# Designing a minibinder for an archaeal universal stress protein

The target is a nucleotide-binding universal stress protein of the UspA family, from Archaea.

Target sequence: MDVLVAVDGSENCERAIRAAAEFSDRYDAALHVVHVSDSETTATERVIAHAERVLAAVDSDADVELDVIEMTLPTDREVAKELLDLVEHEGFDHVFMGHHGAGVVERAILGSAAEGVVRNATVPVTVVP

Starting binder: NLPYDTSNPIFAKIPLLPDSDSYLYGGIYPDKDDPNKLYFVDEDGNVYELPPEYTDFYAKLFR

Co-folded model of the target and the binder:
């Protein structure tokens, strides 16, 4: 079993990482952590470092992978499509995401990227508040 | 008045229907009075009580 968690450096992504790690431990699954971005910049490095700190805090040895898409400032729909393509291509069995991406602070609002993934995925998805 | 708290849902696509190969999309909500009791509400407003095998994991996420 292979579990995917998408990370973006937000507070919601911390809880999503913890939930995905708990699920993976409970069901003896391999945890895969990915960040989708248009570039390999200092901002991207901060997102990766943040996810690595959260993984260390839960004693996970998962690596954080950067998935660079060849378009500038991708929309939430384009991020969702890339994640769905990863699920179909890599064969993940469950997807975890935060409720919303960077720049959205309301916990009860489902972000466009998370909504796109959960509505269109062919595998189970959990969106963590 | 609903029996569940709508303030902080977990949105999920999960297999709730027996004998179905498909997943339901909806919100998972805790009971207002019992934090170990969870409801799944689909897009049509149908309410399901979450089975015990799902409840253990998802209940932990509300804590």
């Amino acid at each position: 079993m292979d579990v995917l968690v998408a990370v973006d450096g937000s507070e919601n992504c911390e809880r999503a990482i913890r939930a995905a790690a708990e699920f993976s431990d409970r069901y003896d699954a391999a945890l895969h952590v990915v960040h989708v971005s248009d570039s390999e910049t200092t901002a991207t490095e901060r997102v990766i470092a943040h996810a690595e700190r959260v993984l260390a805090a839960v004693d996970s040895d998962a690596d954080v992978e950067l998935d660079v898409i060849e378009m500038t400032l991708p929309t939430d729909r384009e991020v969702a499509k890339e994640l769905l393509d990863l699920v179909e291509h890599e064969g993940f069995d469950h997807v975890f995401m935060g409720h919303h991406g960077a720049g959205v602070v309301e916990r009860a609002i489902l972000g466009s990227a998370a909504e796109g993934v959960v509505r269109n995925a062919t595998v189970p998805v959990t969106v963590v508040p | 008045n609903l029996p569940y708290d709508t303030s902080n849902p977990i949105f999920a696509k999960i297999p709730l229907l027996p004998d179905s190969d498909s997943y339901l999309y909806g919100g998972i909500y805790p009971d207002k009075d019992d934090p170990n009791k969870l409801y799944f509400v689909d897009e049509d407003g149908n309410v399901y009580e979450l089975p015990p095998e799902y409840t253990d994991f998802y209940a932990k996420l509300f804590r």

All structures and binding effects described here are predicted by computation, and none has been measured.

## The binder's first strand and nearby loops

How does the starting binder respond to Phe11Pro/Tyr23Leu/Tyr54Lys?

Result: A predicted loss, so the starting design remains the incumbent, or best design so far. In the binder's first strand, Pro11 retains contact with target His99 and Val127, including a backbone hydrogen bond to the latter, but no longer reaches target Leu110. Binder Asn8 also leaves target Pro129. The binder's loop position 23 keeps its partners and position 54 has no steady ones, making proline, a poor strand former, the likeliest cause.

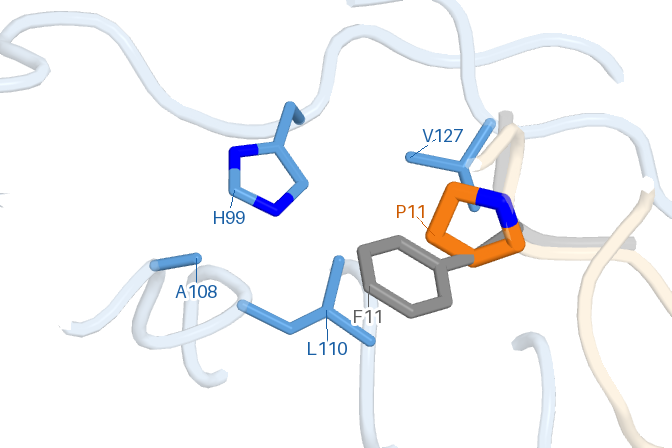
Phe11Pro, with the old side chain in gray, the new one in orange, and target His99, Ala108, Leu110 and Val127 in blue. Here and below, any dashes link polar atoms that lie close in one sampled model; the description keeps to bonds found in a majority of the models.

What does Tyr23Leu do alone?

Result: Computed binding goes up, and this variant becomes the incumbent. Leucine rests against target Thr122, Val123 and Pro124, just as tyrosine did. A smaller aliphatic side chain may fit this largely nonpolar stretch more comfortably, though the unchanged contacts do not establish why.

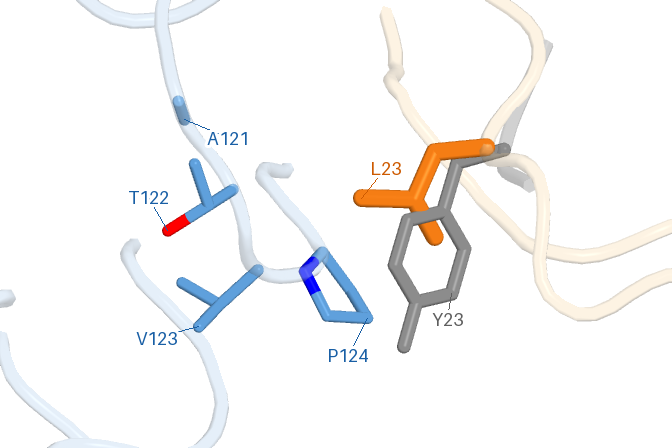
Tyr23Leu beside target Ala121, Thr122, Val123 and Pro124.

With Leu23 carried forward, what follows from Phe11Pro/Ser22Lys/Arg63Gln?

Result: The variant is a poorer predicted binder and is set aside. The binder shifts on the target, its position 11 losing target His99, Leu110 and the backbone bond to Val127, while its Asn8 separates from target Pro129. Binder Lys22 newly meets target Val118, and position 63 stays uninvolved. Proline is again the suspect, since it lacks both the aromatic ring and a backbone NH.

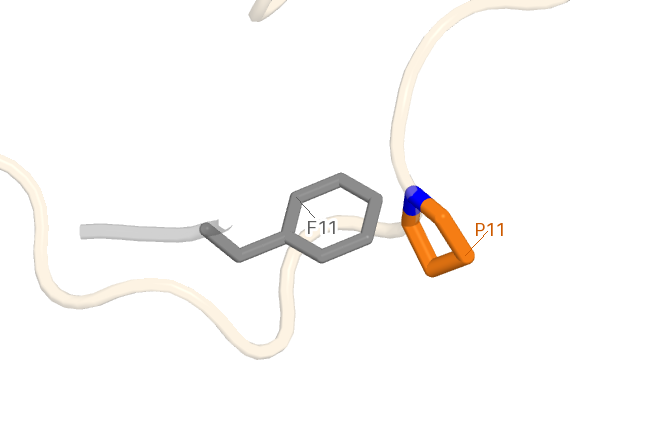
Phe11Pro with the two binders superimposed and no target residue near enough to draw.

## The binder's helix and first strand

How does Pro9Phe/Phe57Met/Tyr58Phe compare with the incumbent?

Result: A large predicted loss, and the variant cannot be placed reliably on the target. In the incumbent's helix, Phe57 nestles among target Ala19, Glu22, Phe23, Arg26 and Phe96, and Tyr58 hydrogen-bonds to target Thr126. Its loop residue Pro9 only grazes target His99 and Pro129. Removing the ring at 57 or the hydroxyl at 58 could be costly, as could loosening the loop, but the effects cannot be separated.

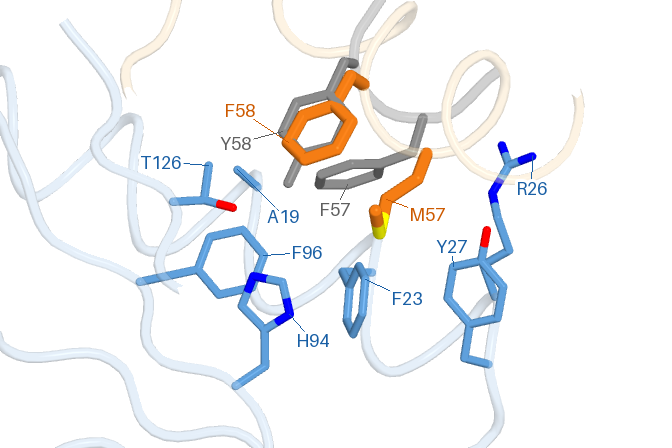
Phe57Met/Tyr58Phe among target Ala19, Phe23, Arg26, Phe96 and Thr126.

What happens with the adjacent strand edits Phe11Tyr/Ala12Leu?

Result: Computed binding goes down, and the incumbent stays. Binder Tyr11 preserves the phenylalanine's contacts and adds packing against target Val127. Binder Ala12 only brushes target Val118, Val125 and Thr126, whereas leucine presses against Thr126. The added contacts do not explain the loss, although extra bulk might strain the pairing of binder and target strands.

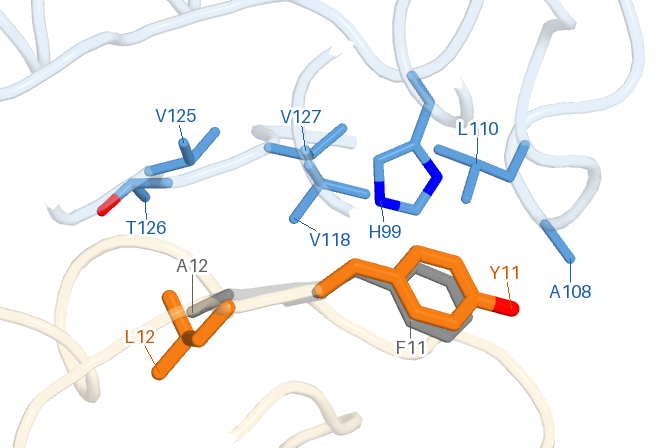
Phe11Tyr/Ala12Leu with target His99, Leu110, Thr126 and Val127.

What is the effect of Lys13Ala/Pro18Glu?

Result: Predicted binding is about the same, and neither edit is kept. Binder Lys13 lies against target Val118 and hydrogen-bonds to the backbone of target Arg119 and Ala121. Alanine gives these up but retains the main-chain bond to target Val125, and loop position 18 has no lasting contact either way. The backbone at 13 may matter more here than the side chain.

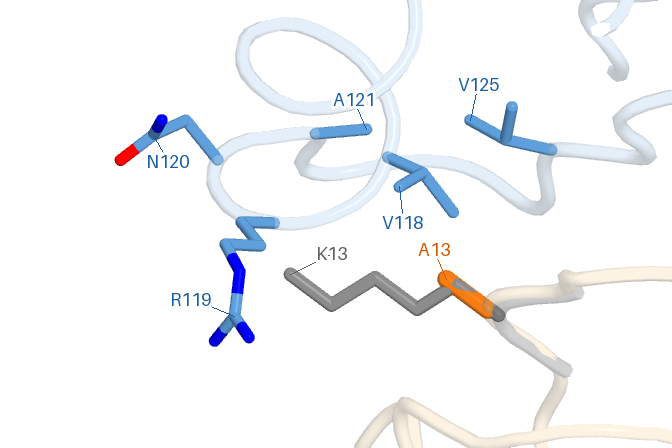
Lys13Ala near target Val118, Arg119, Ala121 and Val125.

## Around the target's Arg119 and Val127

How does the loop pair Pro15Leu/Glu43Arg fare?

Result: Computed binding falls steeply, leaving no dependable model of the complex. The incumbent's Glu43 forms a salt bridge with target Arg119, so arginine would put like charges together. That is a plausible cause, but replacing the binder's rigid Pro15, which skims target Pro124, may contribute too.

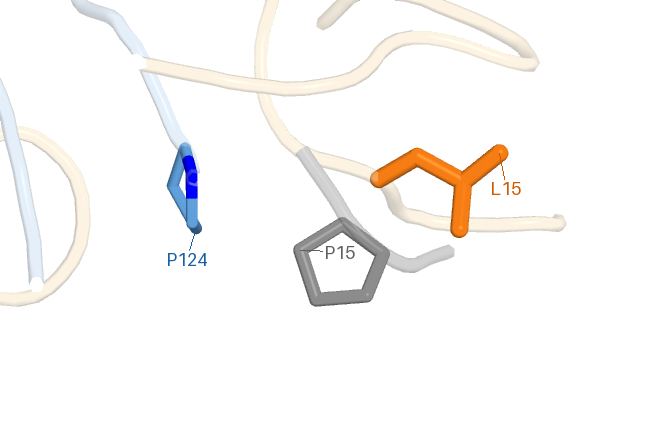
Pro15Leu near target Pro124, with the two designs superimposed.

What does the single edit Phe11Glu do?

Result: It brings a predicted loss. Binder position 11 lets go of target His99 and Leu110 and loses its backbone bond to target Val127. The binder moves, and its Asn8 parts from target Pro129. A charged carboxylate is probably a poor substitute for a ring at this partly hydrophobic patch, a reading consistent with the proline variants.

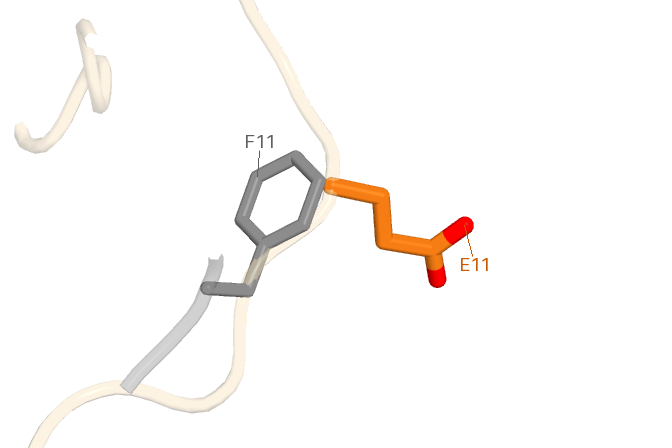
Phe11Glu in an overlay of the two binders, with no target residue within drawing distance.

Does Thr55Ser, in the binder's helix, change anything?

Result: Computed binding holds roughly steady, and the incumbent keeps threonine. Neither side chain engages the target consistently, so dropping a methyl group here seems to matter little.

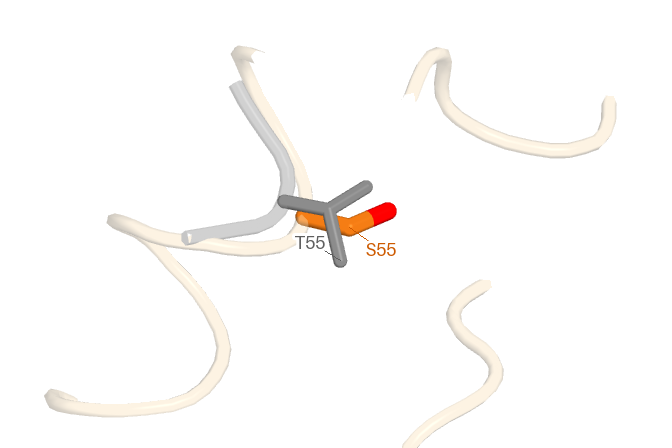
Thr55Ser, with no target residue close enough to show.

And Lys13Arg, in the first strand?

Result: There is no clear predicted change, so lysine stays. Arginine preserves the positive charge, the contact with target Val118 and the hydrogen bonds to the backbone of target Arg119, Ala121 and Val125. It also leans on Ala121, without evident benefit.

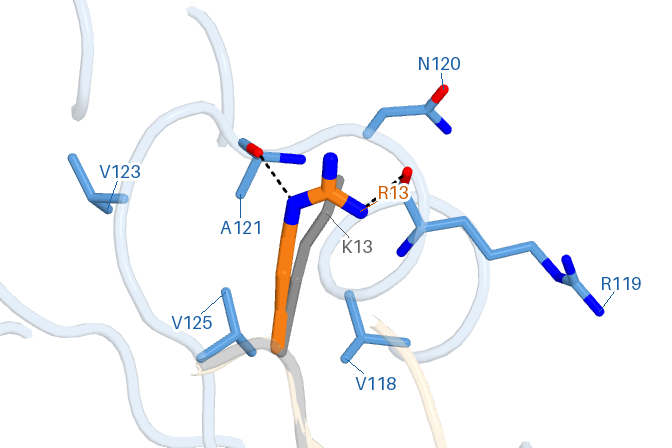
Lys13Arg alongside target Val118, Arg119, Ala121 and Val125.

What comes of combining Phe11Glu/Glu43Leu/Tyr58Phe?

Result: This is a far poorer predicted binder, whose position on the target is uncertain. The edits remove the ring that meets target His99 and Leu110, the charge that pairs with target Arg119, and the hydroxyl suited to bonding with target Thr126. Phe11Glu alone costs less, suggesting that one or both of the other edits add to the damage.

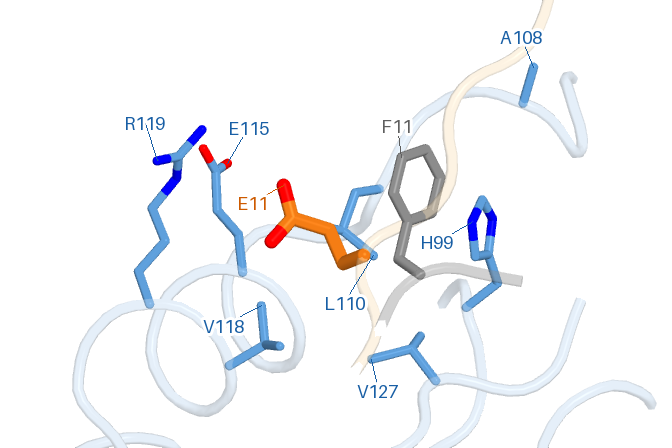
Phe11Glu with the designs overlaid, near target His99, Leu110, Glu115 and Val127.

Where does Phe11Tyr/Asp19Gly stand against the incumbent?

Result: A predicted gain, and both edits join Leu23 in the new incumbent. Binder Tyr11 sits against target His99, Leu110 and Val127, keeps the main-chain pairing, and hydrogen-bonds to the backbone of target Ala108. Binder Lys60 also gains packing against target Glu22. Loop position 19 has no stable contact before or after, though glycine could help the loop turn. Since Phe11Tyr also appears in a losing variant with Ala12Leu, the credit belongs to the pair.

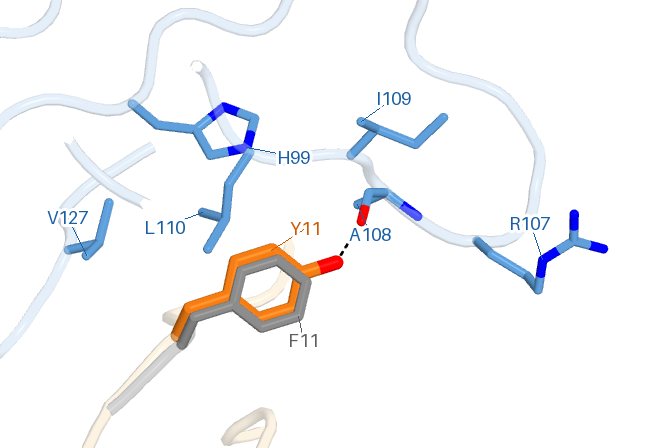
Phe11Tyr among target His99, Ala108, Leu110 and Val127.

## The target strand around Thr126 and its flanks

How does the incumbent take Tyr11Val/Leu23Val/Tyr58Arg?

Result: Computed binding drops sharply, and no trustworthy arrangement emerges. Valine at binder position 11 lacks the ring and the hydroxyl that reaches target Ala108, and at 23 it offers less reach toward target Thr122, Val123 and Pro124. Arginine puts a flexible, charged chain where a ring lay against target Thr126. Any of these could contribute.

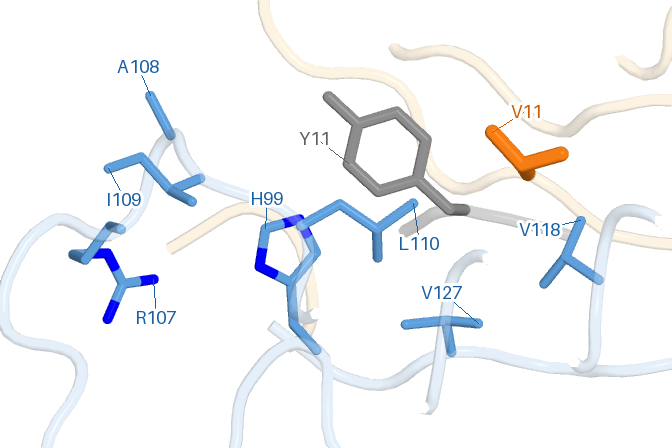
Tyr11Val with target His99, Ala108, Leu110 and Val127.

What about Tyr11Phe/Ala12Leu/Tyr58Gly?

Result: The predicted loss is large, with the complex too uncertain to read contacts from. Phenylalanine serves at binder position 11 in earlier incumbents, so suspicion falls more on the other edits. Gly58 removes the whole side chain facing target Thr126 and may destabilize the binder's helix, while Leu12 adds bulk near that same target residue.

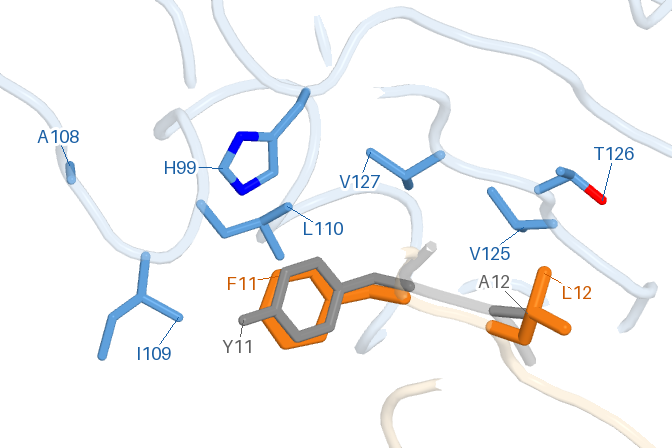
Tyr11Phe/Ala12Leu beside target His99, Leu110, Thr126 and Val127.

How does Ala12Ile/Lys13Ala/Gly19Asp turn out?

Result: The variant is a much poorer predicted binder. Its Ile12 gains firmer contact with target Thr126, but Ala13 loses the packing against target Val118 and the bonds to the backbone of Val118, Arg119 and Ala121, keeping only the one to Val125. Binder Asp19 stays uninvolved, and Lys60 loses its packing against target Glu22. Lys13Ala is tolerated in the earlier variant, so the drop may reflect the larger residue at 12, the loss of Gly19, or the combination.

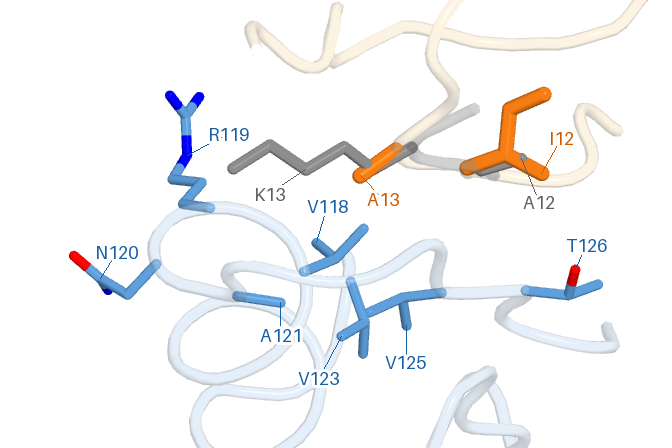
Ala12Ile/Lys13Ala near target Val118, Arg119, Ala121, Val125 and Thr126.

What is the outcome of Ala12Val/Leu23Ile/Phe57Ile?

Result: Computed binding goes down. Binder Ile57 keeps target Phe23 and Arg26 and picks up Tyr27, but misses Ala19, Glu22 and Phe96. Binder Ile23 no longer reaches target Pro124, while Val12 meets target Thr126. Hydrogen bonds from binder Lys13 to target Val118 and from binder Glu53 to target Tyr27 also vanish. The isoleucines plausibly fill their sites less well, despite being hydrophobic.

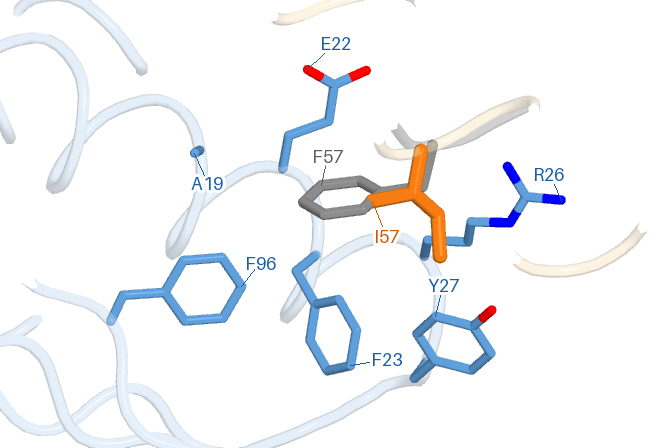
Phe57Ile among target Ala19, Glu22, Phe23, Arg26, Tyr27 and Phe96.

How does Asn8Glu/Ala12Leu/Ile14Met perform?

Result: It gives a predicted loss, and the incumbent stands. The binder's loop position 8 trades target Pro129 for Arg107, Leu12 lies against target Thr126, and Met14 gives up isoleucine's faint contact with target Pro124 and Val125. Binder Tyr54 newly meets target Phe23 and Tyr27. No edit is isolated, although each variant carrying Leu12 has fared poorly.

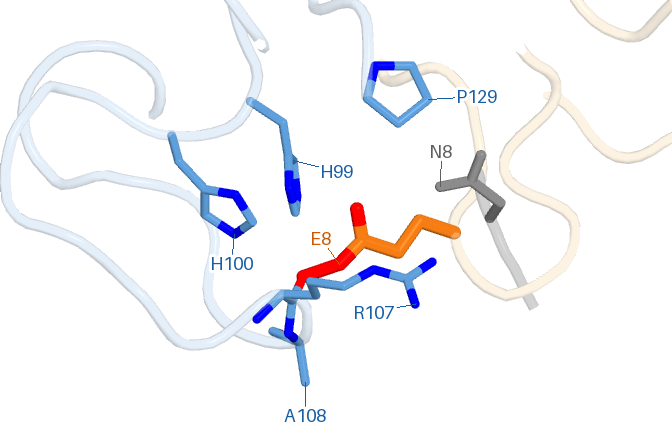
Asn8Glu near target His99, Arg107 and Pro129.

What does Ala12Val do by itself?

Result: Predicted binding is essentially level, so alanine is retained. Valine makes fuller contact with target Thr126, while the hydrogen bonds from binder Lys13 to target Val118 and binder Glu53 to target Tyr27 disappear, perhaps an even trade. This points toward the isoleucines as the trouble in Ala12Val/Leu23Ile/Phe57Ile.

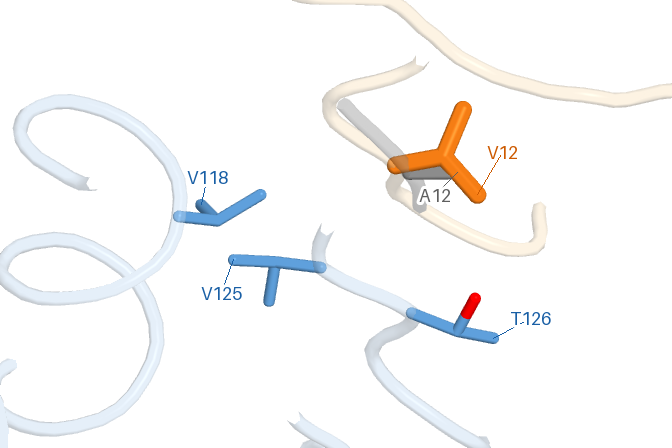
Ala12Val beside target Val118, Val125 and Thr126.

## The binder's second strand and loops

What does Ser22Lys/Tyr25Phe/Tyr54Ile produce?

Result: A better predicted binder, which becomes the incumbent. In the binder's second strand, Phe25 covers target Val118 and Arg119 as tyrosine did, suggesting that the hydroxyl is dispensable. In its loops, position 22 still has no steady partner, while position 54 now lightly brushes target Tyr27. These small differences neither explain the gain nor single out an edit.

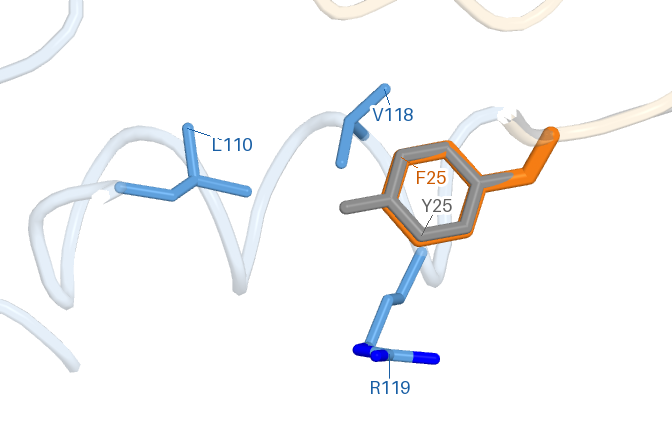
Tyr25Phe with target Leu110, Val118 and Arg119.

## The whole interface

The best design overall carries Phe11Tyr/Asp19Gly/Ser22Lys/Tyr23Leu/Tyr25Phe/Tyr54Ile. It is a far better predicted binder than the start, and its interface is modelled with confidence.

Final binder: NLPYDTSNPIYAKIPLLPGSDKLLFGGIYPDKDDPNKLYFVDEDGNVYELPPEITDFYAKLFR

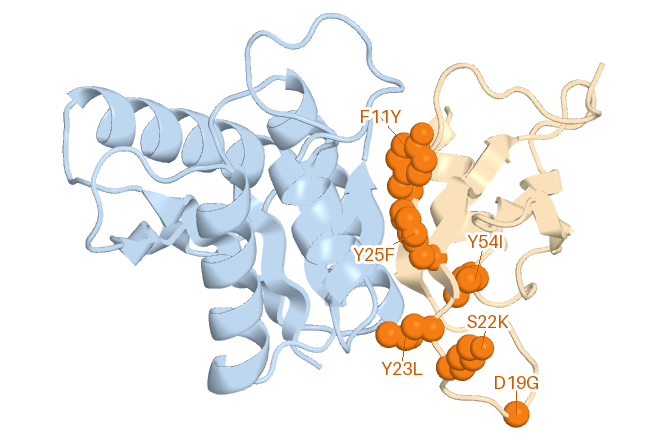
The final complex, with the target in pale blue, the binder in pale orange, and side chains that differ from the start as orange spheres.

The predictions favor a binder strand whose positions 11 and 13 pair with the backbone of target Val127 and Val125. Position 11 does best with an aromatic ring against target His99 and Leu110. Tyrosine serves well, although its bond to target Ala108 is not seen in the final model. Position 12 tolerates alanine or valine, and 13 accepts lysine or arginine. Nearby, the models favor leucine at 23 against target Thr122, Val123 and Pro124, and the best designs keep a ring at 25 and glutamate at 43, both facing target Arg119.

On the binder's helix, the predictions favor keeping Phe57 among target Ala19, Phe23 and Phe96, and Tyr58 bonded to target Thr126. Binder Asp56 and Lys60 form salt bridges with target Arg26 and Glu22, but neither is tested by an edit.

The changes to avoid, judging by predicted binding, are proline, glutamate or valine at 11, leucine or isoleucine at 12, beta-branched residues at 23, and replacement of binder Glu43, Phe57 or Tyr58. Only the warning against Glu11 rests on a single edit, and the others are inferred from combinations.